User: The target is signal peptidase I from Actinomycetes.

Target sequence: MRTLLALTAASACVLLWARRRLLMITVRGLSMTPAYHPGDRVLVRRVPPTRIRTGDVVVVEQPPPHWSTRQSNPEWVIKRVAATPGDPVPAGLADTQPDGLADAQPDGLADAQPDGTVPDGCLVVLGDNPDESYDSRHYGYIQADRLIALVVRRMHRAQA

Starting nanobody, numbered sequentially: QVQLQESGGGLVQAGGSLRLSCAVSGITVSSLFMYWYRQAPGKQRELVAIILDTGVIVYADSAKGRFTISRDNTKNTVYLQMDNLKPEDTAVYYCNANRGKGSYWGQGTQVTVSS

Advisor: All structures and binding outcomes here come from prediction, and none from measurement.

User: The binder's R99, in CDR3, forms a salt bridge with target D95, hydrogen-bonds to the A91 backbone and rests on G92. What does R99→D do?

Advisor: It ranks worse, and no reliable pose emerges. Reversing the charge probably turns attraction to target D95 into repulsion.

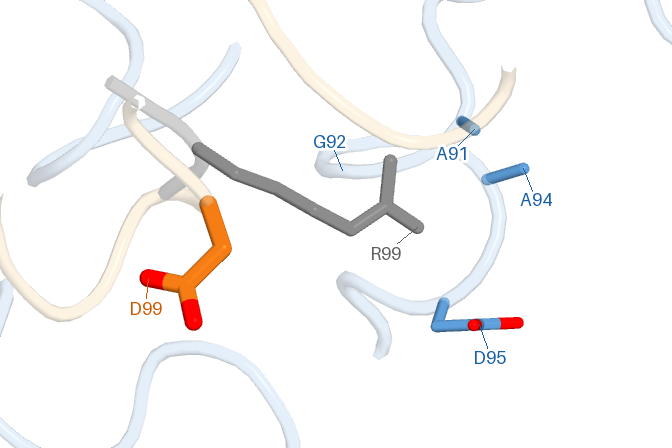
R99→D near target A91, G92 and D95, with the old side chain gray, the new one orange and target residues blue. Only one of the repeated predictions is pictured each time, with dashes for its possible hydrogen bonds; the text goes by what most predictions agree on, which may be fewer bonds.

User: In CDR2, D53 packs on target P90 and A91 and hydrogen-bonds to the A91 and G92 backbone, while V56 grazes target T54, G55 and R80. How about D53→S with V56→T?

Advisor: The pair ranks far lower, with no dependable placement. Lost hydrogen bonds or added polarity at 56 could be responsible.

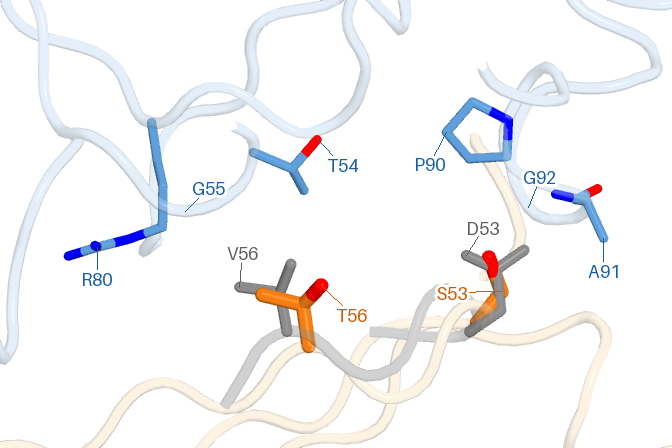
D53→S and V56→T near target R80, P90 and A91.

User: And D53→T with L52→N, replacing a CDR2 leucine that lies against target L126?

Advisor: This variant underperforms badly in silico, and its pose is uncertain. Asparagine may suit that hydrophobic contact poorly, though neither swap is isolated.

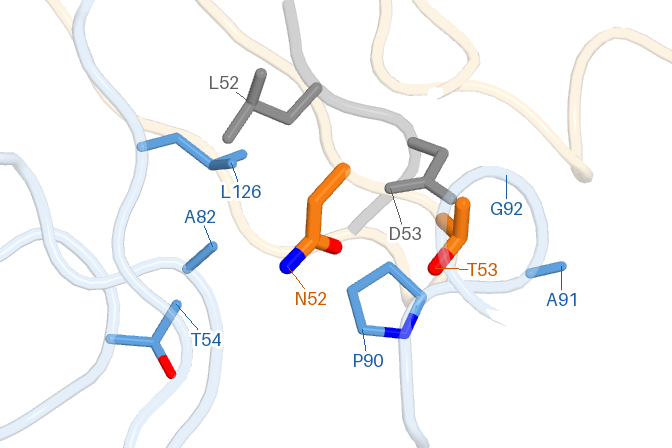
L52→N and D53→T near target P90, A91 and L126.

User: Y35, in CDR1, packs on target P130 and hydrogen-bonds to R137. What about Y35→L?

Advisor: Binding is predicted to be weaker, with no clear pose. Leucine cannot make that hydrogen bond, which likely matters.

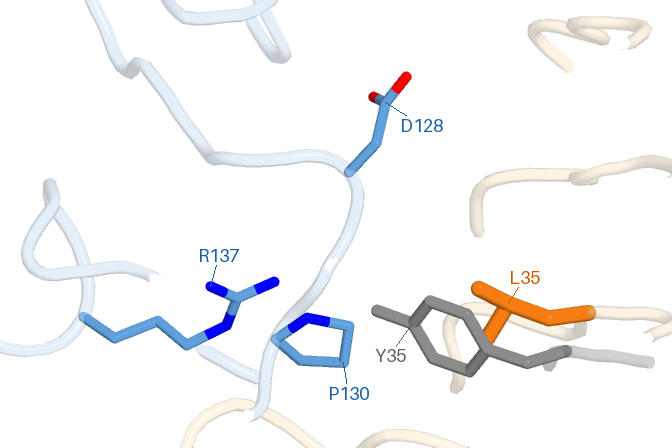
Y35→L near target P130 and R137.

User: V58, in CDR2, sits against target R80 and D128. What if V58→H accompanies R99→H?

Advisor: They rank far worse and cannot be placed reliably. Histidine may crowd position 58 or miss the salt bridge at 99.

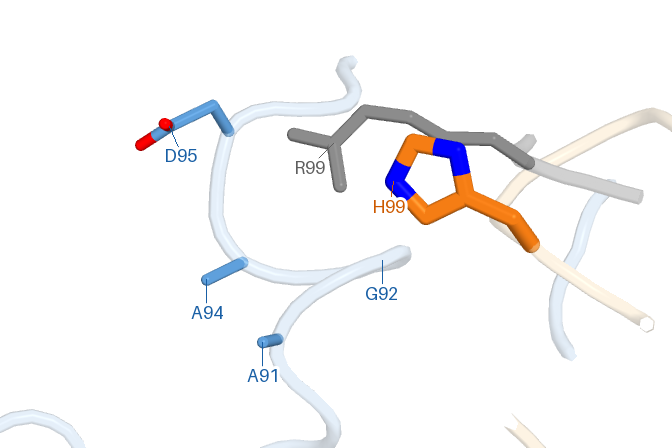
R99→H near target A91, G92 and D95.

User: How does L52→N fare with T54→V, where the binder's CDR2 threonine touches target P90?

Advisor: Far lower in rank, with the pose unresolved. Both variants containing N52 drop sharply, which casts suspicion on it without proving it the cause.

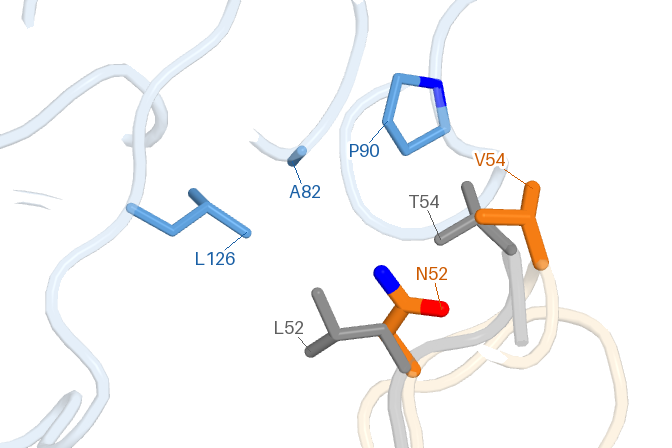
L52→N and T54→V near target P90 and L126.

User: What does Y35→Q make of tyrosine's contacts with target P130 and R137?

Advisor: It ranks about level, so the parent sequence stays. Q35 keeps the R137 hydrogen bond, suggesting that the bond matters more than the ring. The pose shifts: binder Y37 takes over P130 and Q44 bonds to target H37, while L47 leaves target P34, and R99 and G100 leave G92.

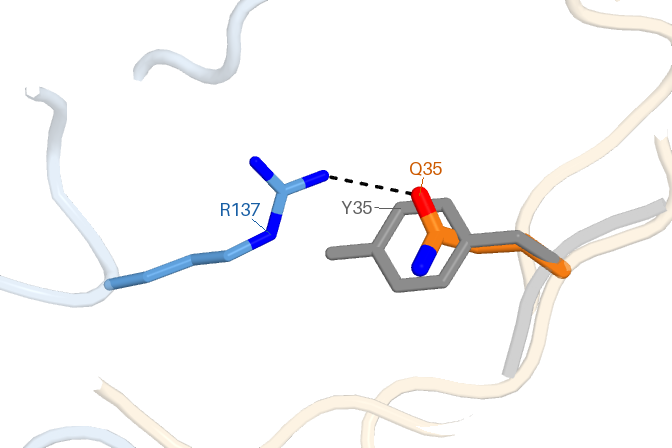
Y35→Q beside target R137.

User: S31, in CDR1, only brushes target A91 and G92. What about S31→F with T54→M, replacing the threonine on target P90?

Advisor: The pair ranks better and becomes the parent sequence. M54 packs on target P88, F31 still makes only glancing contact, and D53 loses its bond to target G92. Methionine's longer nonpolar reach may help, but the credit cannot be divided.

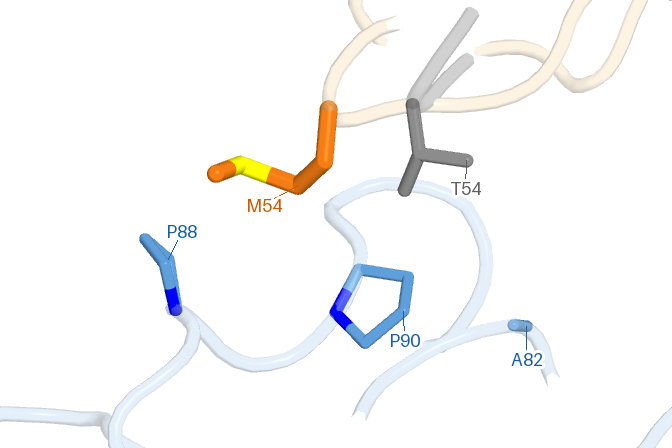
T54→M near target A82, P88 and P90.

User: D53 still touches target P90 and A91 and bonds to the A91 backbone. What does D53→S do alone?

Advisor: It is predicted to bind far more tightly and is carried forward. S53 hardly meets target A82 and P90, but the pose moves: F31 forms a backbone hydrogen bond with target A91, and L52 gains A82. F33 leaves target G92, D61 loses its R154 salt bridge, and R99 its A91 bond.

A small, neutral residue perhaps lets the loops settle closer. The earlier drop with this swap could reflect V56→T or the different parent sequence.

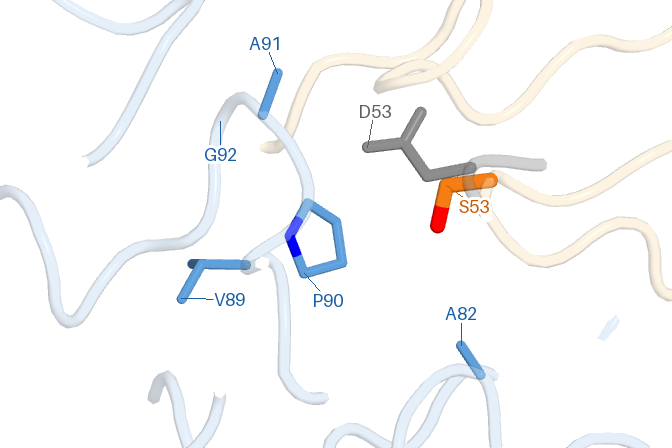
D53→S near target A82, P90 and A91.

User: L52 now contacts target A82 and L126. What about L52→R?

Advisor: The rank falls steeply, and no convincing pose remains. A long, charged side chain probably fits this nonpolar patch poorly, consistent with the N52 variants.

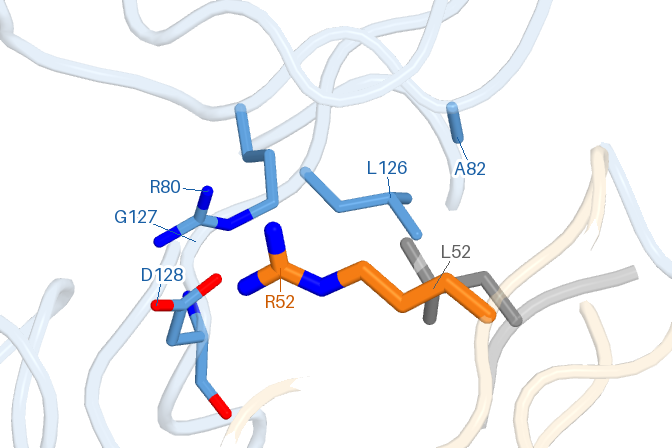
L52→R near target R80, A82 and L126.

User: And F31→L, where the binder's backbone bonds to target A91?

Advisor: It outperforms the parent sequence in silico and replaces it. L31 keeps that bond and packs on target Q113 and P114, while binder N98 gains a hydrogen bond to R137. Leucine seems to fit this loop surface better than the ring.

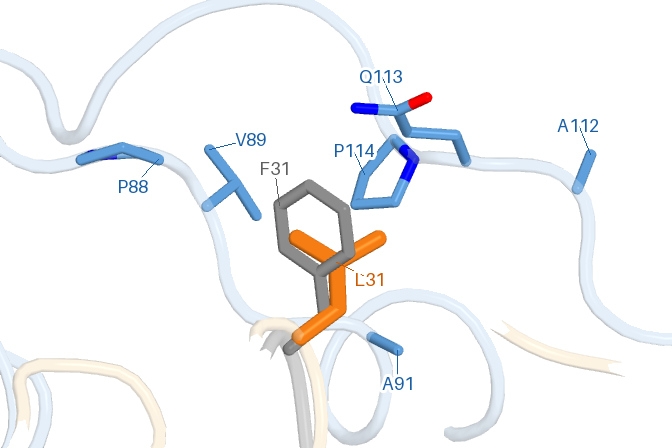
F31→L near target A91, Q113 and P114.

User: R99 now pairs with target D111. What happens with R99→Y?

Advisor: The rank is essentially unchanged, and arginine stays. Y99 lies on target A91 and G92, so packing may compensate for the salt bridge.

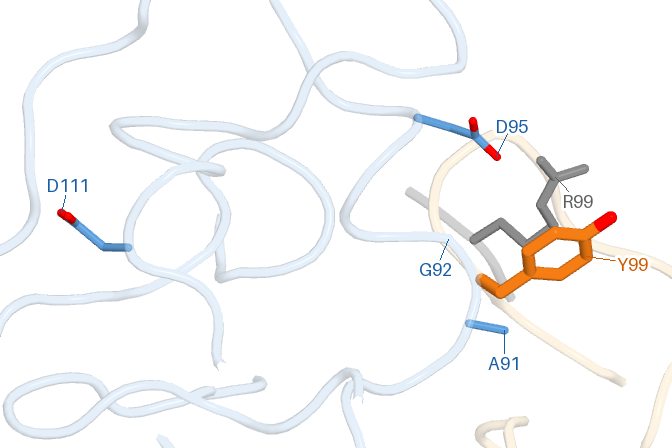
R99→Y near target A91, G92 and D111.

User: What about Y35→E, at the contact with target P130 and R137?

Advisor: It ranks far worse, without a trustworthy pose. Glutamate could in principle pair with R137, but partly burying a charge near target D128 may cost more.

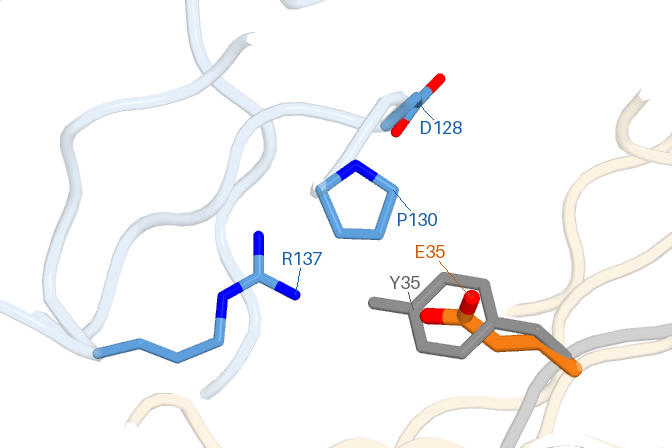
Y35→E near target D128, P130 and R137.

User: G100, in CDR3, skims target R137 and H138. How does G100→L fare?

Advisor: It ranks lower. L100 packs on target G92, L93 and R137, and L31 gains packing on A91, although N98 leaves P130. The contacts do not readily explain the drop; the loop may need glycine's flexibility.

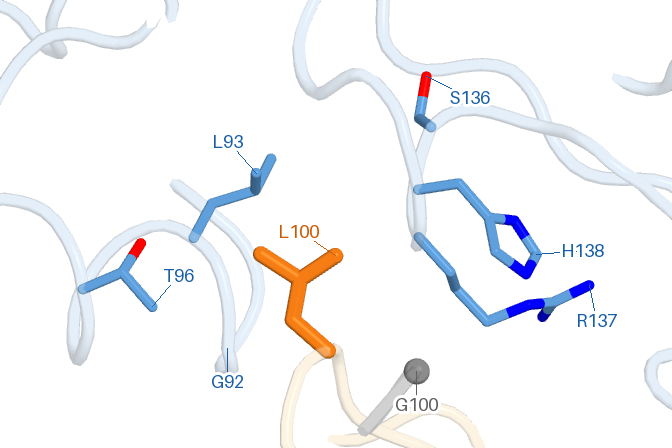
G100→L near target G92, L93 and R137.

User: Y35 still meets target P130 and R137. What does Y35→L do in this parent sequence?

Advisor: Predicted binding is much weaker, and the placement is unreliable. Again, the missing hydrogen bond is the likely cause.

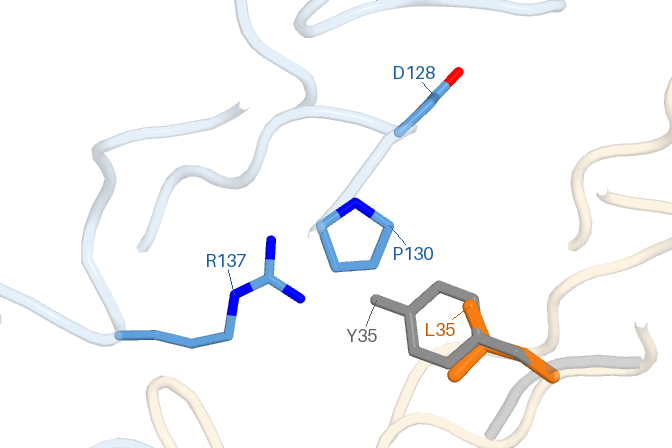
Y35→L near target D128, P130 and R137.

User: In CDR2, I50 touches target D128, and M54 touches target T54, D87 and P88. How about I50→H with M54→T?

Advisor: Together they rank far lower, leaving the pose in doubt. Threonine may fall short of methionine's contacts, or histidine may fit poorly at 50.

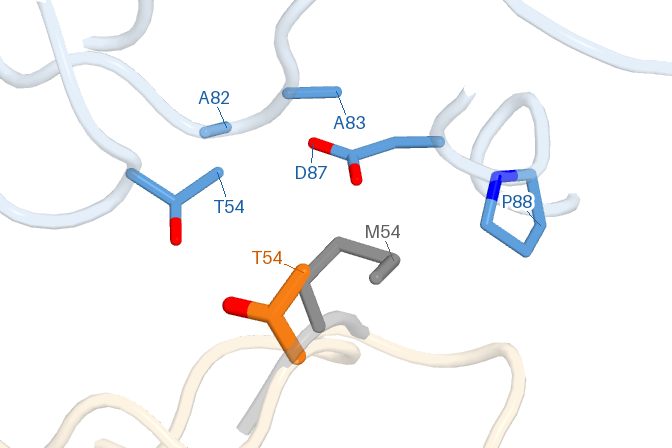
M54→T near target T54, D87 and P88.

User: And M54→H at that same spot with V56→Y, whose valine now packs on target T54 and G55?

Advisor: This variant underperforms heavily in silico, with no settled pose. Rings may be awkward where aliphatic chains sat, though either swap could be responsible.

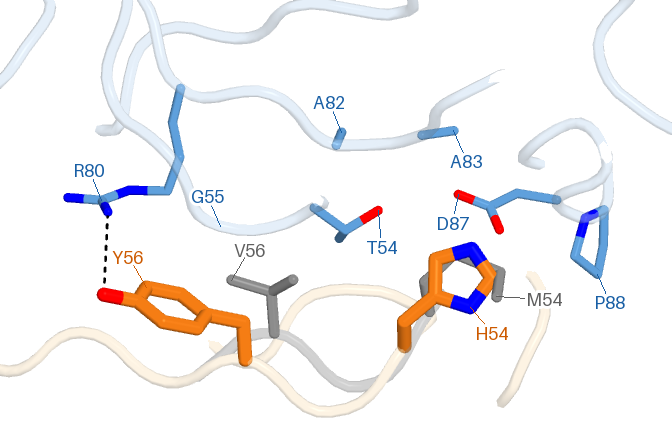
M54→H and V56→Y near target T54, G55 and P88.

User: In CDR1, G26 lightly touches target L109, and F33 packs on target P90, L126 and R137. What about G26→E with F33→S?

Advisor: They rank far worse and yield no credible pose. Losing the ring's broad contact is the likelier reason, but G26→E may contribute.

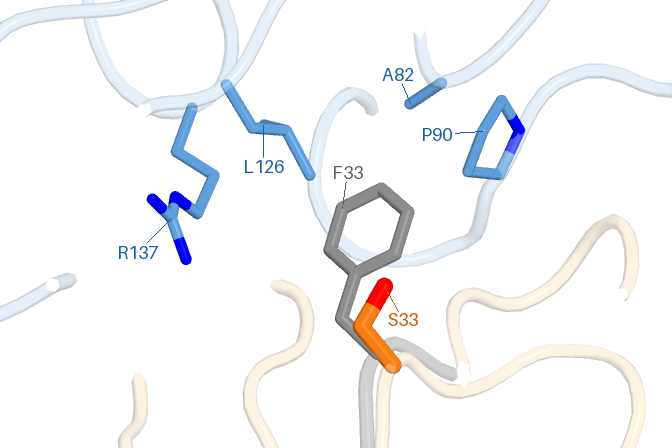
F33→S near target P90, L126 and R137.

User: Which design ranks highest overall, and what does this target want?

Advisor: The design carrying S31→L, D53→S and T54→M ranks far above the start, with a confidently predicted interface.

Final sequence: QVQLQESGGGLVQAGGSLRLSCAVSGITVSLLFMYWYRQAPGKQRELVAIILSMGVIVYADSAKGRFTISRDNTKNTVYLQMDNLKPEDTAVYYCNANRGKGSYWGQGTQVTVSS

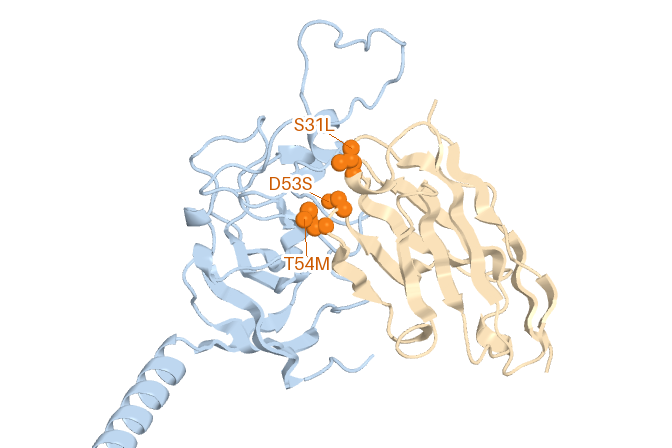
The final complex, with the target pale blue, the binder pale orange and side chains that differ from the start as orange spheres.

The predictions favor nonpolar side chains across CDR1 and CDR2: L31 on target Q113 and P114, F33 on P90, L126 and R137, L52 on A82 and L126, and M54 on T54, D87 and P88. Binder I50, V56 and V58 add packing, though the evidence for these, F33 and M54 comes from paired swaps.

Position 53 does best with small, neutral serine in this setting. Position 35 appears to need an uncharged hydrogen-bond partner for target R137, tyrosine or glutamine, and binder N98 also bonds there. Position 99 accepts arginine or tyrosine. Framework L47 and A60 on target P34, and D61 paired with R157, complete the modelled interface but are never varied.

The predictions disfavor arginine and possibly asparagine at 52, leucine or glutamate at 35, aspartate at 99, and leucine in place of G100.